A surface that mixes nonpolar side chains with charged ones poses a double problem: a binder must cover the former without stripping the latter of water or polar partners. The site considered here, on a DUF86 domain-containing protein from the Patescibacteria group, was of this kind, with methionine and isoleucines lying among glutamates, lysines and histidines. The binder was a 125-residue nanobody. All structures and effects on binding were judged from computational predictions, and none was measured.

The target sequence was: MKKTDLVYVQDMIASINQIEKFLKETDFDGFVQDDRTQFAVFYALEVVGEAANKLSKEFRAENSQVPVREAVEMRNILIHGYDEIKLEIVWKTIYDHVFPLRKQLEEIAANIPLDQR

The starting nanobody was: QVQLQESGGGLVQAGGSLRLSCTTSGFLLLILAMSWFRQAPGEEREFVGAIRLKDYSTDYADSVEGRFTISRDNAKNTFYLQMNSLKTEDTAVYYCARSSDDRARLGVPEEYDVWGQGTQVTVSS

Residues were numbered sequentially along each chain, without an antibody scheme. In the starting model, binder CDR1 laid Phe27 and several leucines against the target's helices, around Met74, Ile77 and Ile89. CDR2 met the target between Glu84 and Ile89, while Arg98 in CDR3 formed a salt bridge with target Glu73. Each design was made from, and compared with, the best so far, termed the incumbent.

Due to p.Phe27Leu, the predicted interaction was reinforced, and this design became the incumbent. The phenyl ring had rested against target Pro67, Glu70, Met74, Thr93 and His97, whereas leucine reached only Glu70 and His97. This smaller footprint did not explain the gain.

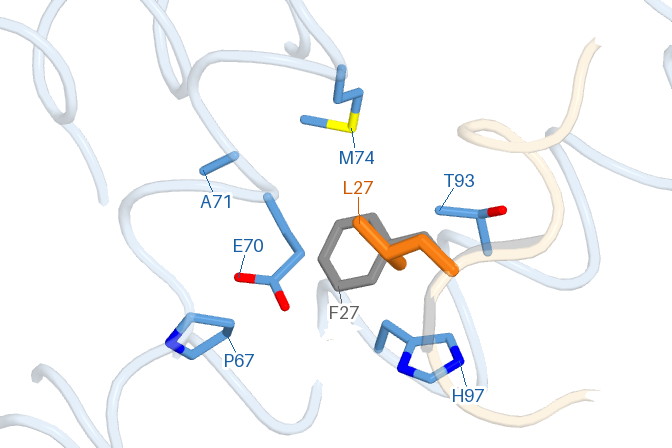
The p.Phe27Leu change, with the old side chain in gray, the new one in orange, and target residues including Glu70, Met74 and His97 in blue. The close-ups each come from a single predicted structure, whose polar contacts are dashed; a bond that most other predictions lack is treated as absent in the text.

The effect of p.Leu27Phe + p.Leu53Ile + p.Lys54Ser + p.Tyr56Gly on predicted binding was detrimental, and the incumbent stood. Its CDR2 residues Leu53, Lys54 and Tyr56 had met target Ile89, Glu84 and Lys86, respectively, with Tyr56 also hydrogen-bonding to Glu88. The variant could not be placed reliably, so a loss of CDR2 support was only a possible cause.

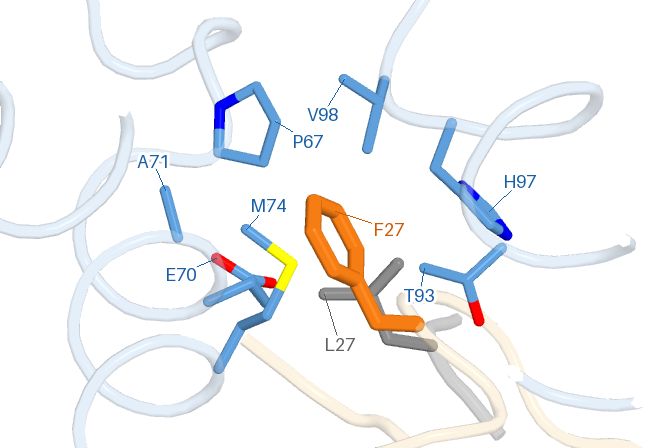
The p.Leu27Phe change beside target Pro67, Glu70, Met74 and His97.

The combination p.Gly26Thr + p.Leu29Ile + p.Leu32Ile + p.Asp102Arg was computed to be favorable and was carried forward. In CDR3, Asp102 had lain near the like-charged target Glu84; arginine removed that pairing and both packed against and hydrogen-bonded to target His80. In CDR1, Ile29 added target Thr93 and Ile32 settled against Ile77, although position 26 lost its backbone hydrogen bond to His97. Relief of repulsion plausibly helped, but no change was isolated.

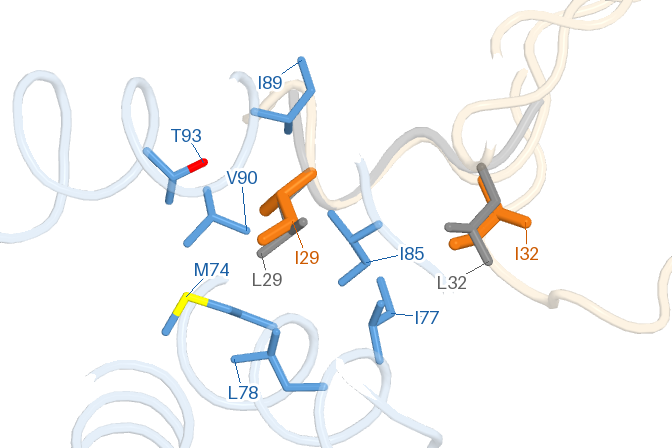
The p.Leu29Ile + p.Leu32Ile changes among target Met74, Ile77, Ile85, Ile89 and Thr93.

With p.Tyr56Val + p.Ser100Ala, predicted affinity fell sharply, and no dependable complex emerged. Binder Tyr56 had lain against target Lys86 and Glu88, hydrogen-bonding to the latter, while Ser100 had only grazed target Ile77. Valine lacks both the reach and the hydroxyl of tyrosine, making it the likelier, though unproven, cause. Neither change was kept.

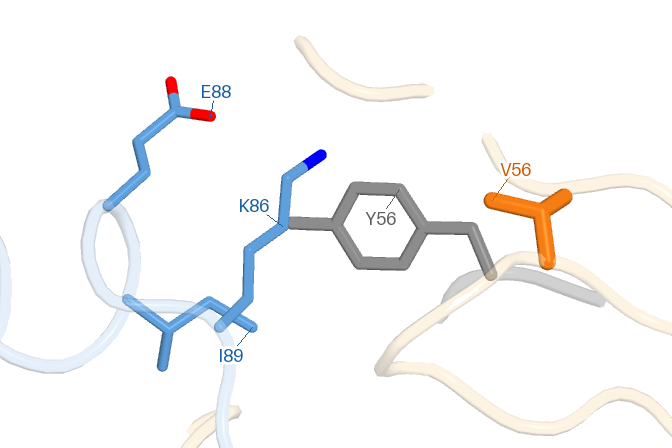
The p.Tyr56Val change beside target Lys86, Glu88 and Ile89.

Owing to p.Leu27Ile + p.Leu53Tyr + p.Arg102Gly, the modelled interaction was undermined, and the design was set aside. Ile27 added contact with target Glu70 and Thr93, and Tyr53 still met Ile89, but Gly102 gave up the hold on target His80. That loss may have outweighed the extra CDR1 packing.

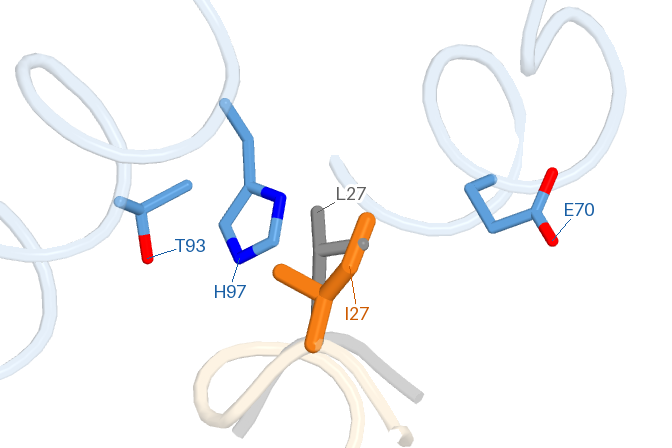
The p.Leu27Ile change beside target Glu70, Thr93 and His97.

The effect of p.Leu27Phe alone on predicted binding was roughly neutral, leaving the incumbent in place. Leucine here touched only target His97, and the ring recovered Pro67, Glu70, Met74 and Thr93. CDR1 also gained backbone hydrogen bonds, while binder Tyr56 lost its packing against target Glu88. Once again, the ring's broader contact brought no computed advantage.

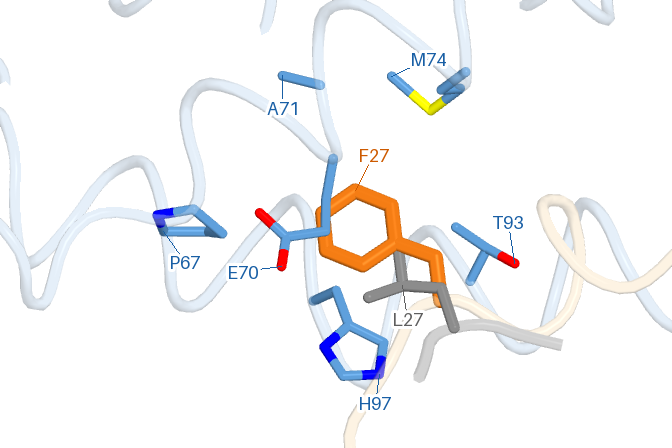
The p.Leu27Phe change among target Pro67, Glu70, Met74, Thr93 and His97.

The pair p.Thr26Gly + p.Leu27Met was predicted to be favorable and gave the new incumbent. Thr26 had made no stable contact, and glycine merely brushed target His97, but methionine extended position 27 from His97 to target Glu70 and Thr93. Binder Gln1 also regained a backbone hydrogen bond to Glu70. A flexible side chain beside a flexible backbone may have fitted the helices more easily, although the contributions were not separable.

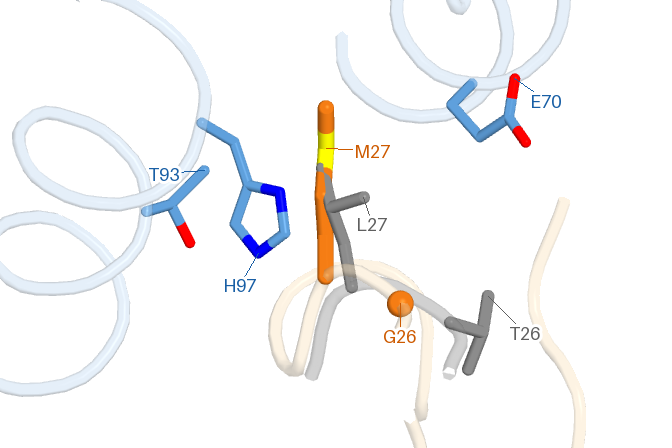
The p.Thr26Gly + p.Leu27Met changes beside target Glu70, Thr93 and His97.

For p.Asp55Lys, expected affinity went down, and aspartate was retained. This CDR2 residue lay at the fringe of the interface, just reaching target Lys86; lysine skimmed both Lys86 and Glu84. A positive charge near Lys86 may have been unwelcome, despite contacts gained elsewhere.

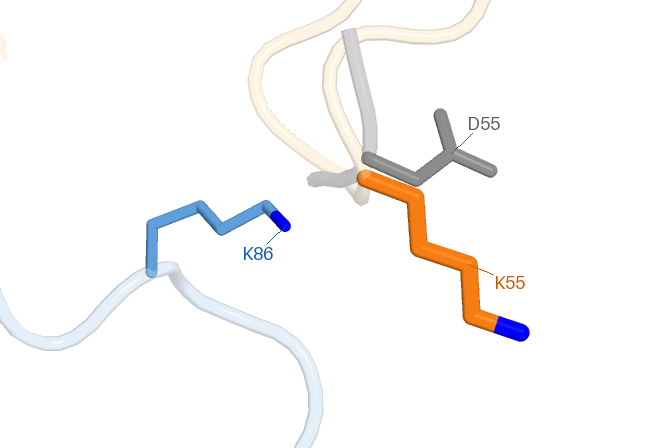
The p.Asp55Lys change beside target Lys86.

Through p.Ile29Leu + p.Ile32Leu + p.Leu53His, the predicted interaction was strengthened, and all three changes entered the incumbent. Leu53 had touched only target Ile89, whereas histidine lay against Ile85, Lys86 and Ile89 and hydrogen-bonded to the Lys86 backbone. A flat ring bearing polar nitrogens seemed suited to a loop offering both nonpolar surface and main-chain groups. Meanwhile, Leu29 exchanged target Leu78 and Ile89 for Ile77 and Val90, and Leu32 closed on Ile77, so the gain could not be assigned to histidine alone.

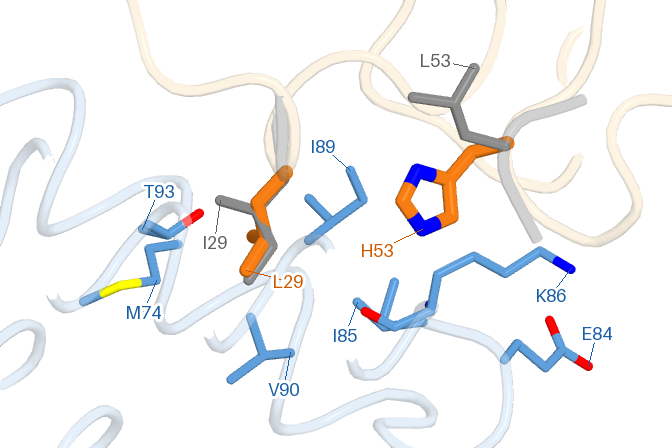
The p.Ile29Leu + p.Leu53His changes among target Met74, Ile85, Lys86, Ile89 and Val90.

The effect of p.His53Ile on computed binding was strongly detrimental, so histidine stayed. Isoleucine, whose side chain cannot hydrogen-bond, scarcely reached target Lys86 and Ile89. Binder Leu28 and framework Asn74 also lost target Ile89, and Asn74 its backbone hydrogen bond to Lys92. This single change suggested that His53 helped seat the surrounding interface.

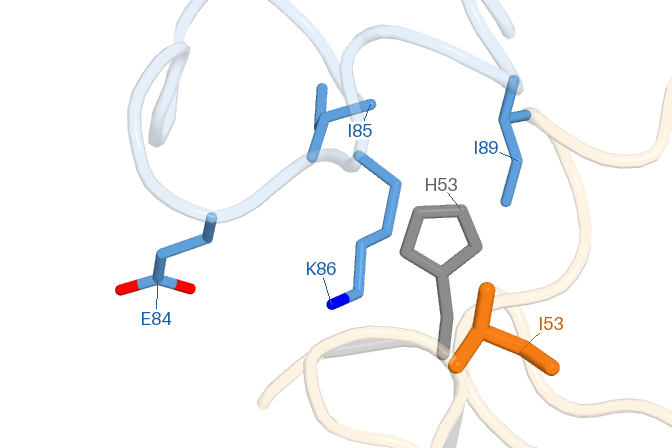
The p.His53Ile change beside target Glu84, Ile85, Lys86 and Ile89.

The set p.His53Ile + p.Lys54Asp + p.Tyr56Asp + p.Pro109Glu was modelled as highly unfavorable and was discarded. Asp56 formed a salt bridge with target Lys86, but Asp54 forfeited the one between Lys54 and target Glu84, and position 109 made no lasting contact in either form. The new ion pair did not rescue a design that also lacked the His53 contacts.

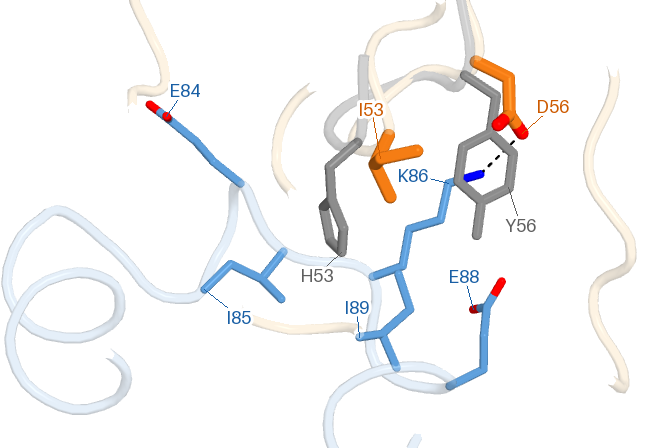
The p.His53Ile + p.Tyr56Asp changes beside target Glu84, Lys86, Glu88 and Ile89.

With p.Met27Phe + p.His53Ile + p.Lys54Ser, predicted affinity dropped far below the incumbent's. Phe27 added target Pro67 but lacked the backbone hydrogen bond of Met27 to Glu70, and Ser54 could not replace the salt bridge to target Glu84. Framework Arg72 gained a bridge to target Glu88, yet the loosely engaged Ile53, already damaging alone, could have accounted for the decline.

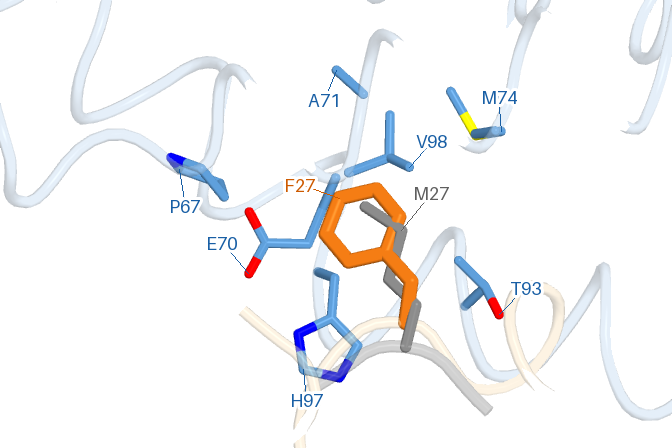
The p.Met27Phe change among target Pro67, Glu70, Met74, Thr93 and His97.

Due to p.Met27His + p.Leu28Trp + p.Leu29Ser, the expected interaction was severely undermined, with no credible binding mode. In the incumbent, which was kept, Leu28 lay against target Ile89 and Lys92, and both Met27 and Leu29 covered target Met74 and Thr93. Polar residues on either side of a bulky indole probably matched this largely nonpolar patch poorly.

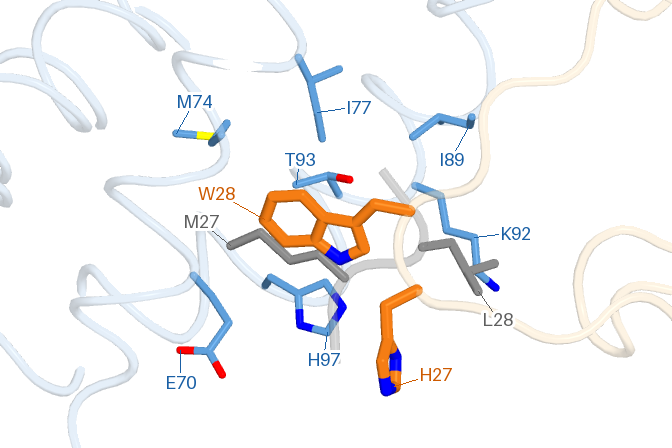
The p.Met27His + p.Leu28Trp changes among target Glu70, Met74, Ile89, Lys92 and His97.

The effect of p.Met27Leu + p.Lys54Arg + p.Arg98Thr + p.Arg102Met on predicted binding was very detrimental, and the design was dropped. Threonine removed the charge through which Arg98 had paired with target Glu73, and methionine replaced the arginine beside target His80, whereas positions 27 and 54 kept their general character. Losing positive charge opposite an acidic surface was a reasonable explanation, but the complex was too uncertain to confirm it.

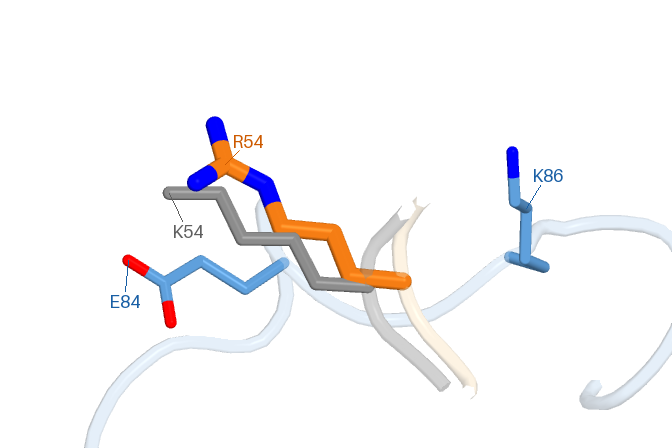
The p.Lys54Arg change, laid onto the earlier design's pose, beside target Glu84 and Lys86.

The single change p.Leu29Arg was computed to be strongly unfavorable and was rejected. Leucine had nestled among target Met74, Ile77, Ile85, Val90 and Thr93. No reliable arrangement was found for the variant, presumably because this pocket offered a long, charged side chain neither room nor a countercharge.

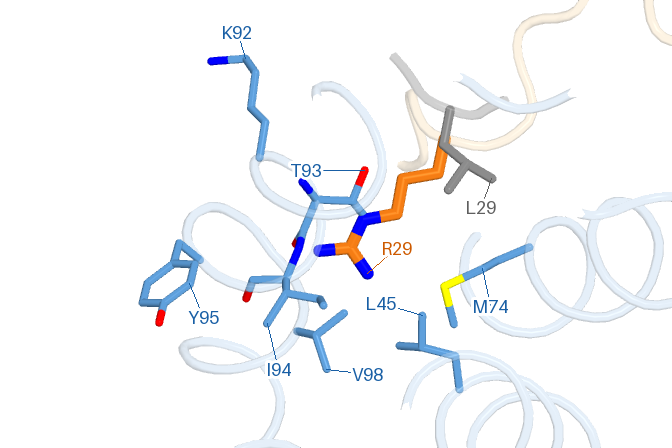
The p.Leu29Arg change, laid onto the earlier design's pose, near target Met74, Lys92, Thr93 and Ile94.

For p.Leu29Thr + p.His53Asn, modelled affinity fell steeply, and the incumbent held. Thr29 reached only target Ile89 and Thr93, leaving most of the pocket, while Asn53 made glancing contact and no hydrogen bond to the target Lys86 backbone. Smaller polar residues apparently could not reproduce the packing at these positions.

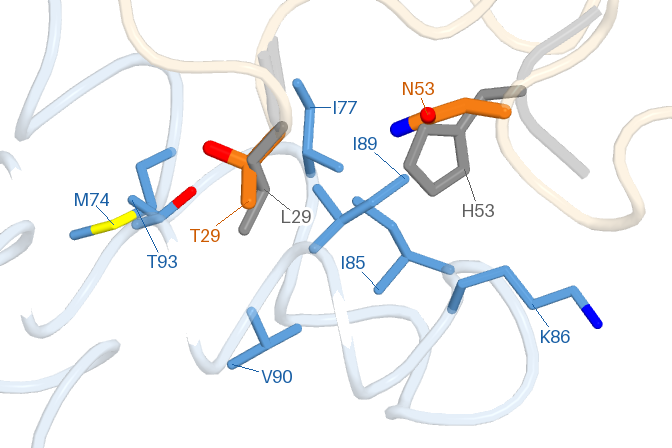
The p.Leu29Thr + p.His53Asn changes among target Met74, Ile85, Lys86, Ile89 and Thr93.

As a result of p.Met27Phe + p.Leu28Ala + p.His53Leu, the predicted interaction was greatly weakened, and none of the changes was adopted. Alanine shortened the side chain that had met target Ile89 and Lys92, and leucine lacked histidine's means of bonding to the target Lys86 backbone. Either could have mattered, but there was no trustworthy complex to inspect.

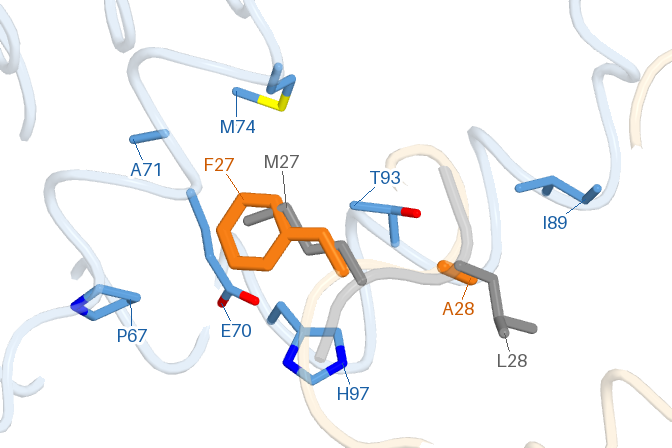
The p.Met27Phe + p.Leu28Ala changes among target Glu70, Met74, Ile89 and His97.

The effect of p.Leu28Phe + p.Leu30Ile + p.His53Gln + p.Arg98Val on expected binding was severely detrimental, and the incumbent remained. The changes reshaped Leu28 and Leu30, the latter having rested on target Glu70, Glu73 and Met74, and removed both the His53 ring and the charge paired with Glu73. With the binder's placement unresolved, the loss could not be apportioned.

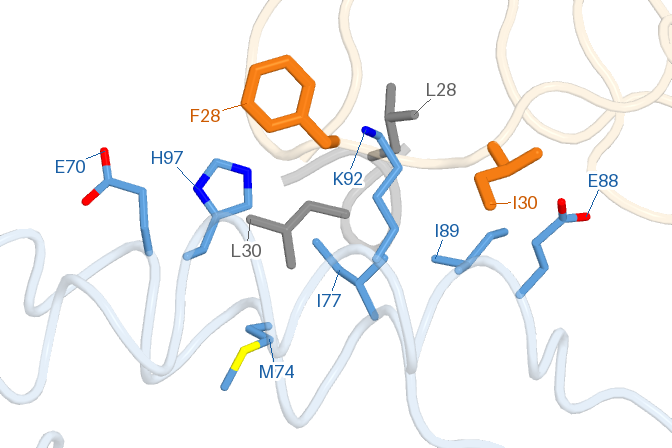
The p.Leu28Phe + p.Leu30Ile changes among target Glu70, Met74, Ile89 and Lys92.

The best design overall was therefore the one produced by p.Ile29Leu + p.Ile32Leu + p.Leu53His. Because positions 26, 29 and 32 had reverted, it differed from the start only by p.Phe27Met + p.Leu53His + p.Asp102Arg. Its interface was modelled with confidence, and its predicted binding was far better than that of the start.

Its sequence was: QVQLQESGGGLVQAGGSLRLSCTTSGMLLLILAMSWFRQAPGEEREFVGAIRHKDYSTDYADSVEGRFTISRDNAKNTFYLQMNSLKTEDTAVYYCARSSDRRARLGVPEEYDVWGQGTQVTVSS

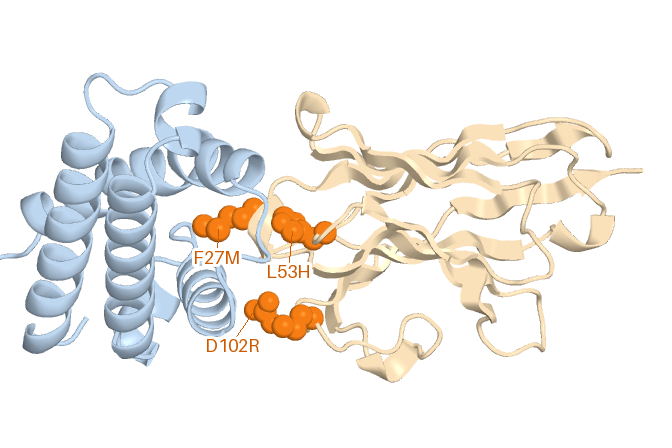
The final complex, with the target in pale blue, the binder in pale orange, and side chains differing from the start as orange spheres.

Taken together, the predictions favored a nonpolar CDR1 flanked by specific polar contacts. Binder position 29 called for leucine or isoleucine in the pocket around target Met74 and Ile85, accompanied in the best design by leucines at 28, 30 and 32 and a flexible methionine at 27, where phenylalanine offered no benefit. In CDR2, they favored histidine at 53 to pack against the target loop and bond to its backbone, with Lys54 facing target Glu84 and Tyr56 lying on Lys86. In CDR3, they favored arginines at 98 and 102, opposite target Glu73 and His80, although the evidence for positions 54, 56, 98 and 102 came only from combined changes. They argued against charged or small polar residues at 29, isoleucine in place of His53, lysine at 55, and combinations that removed the binder's positive charges opposite the target's glutamates.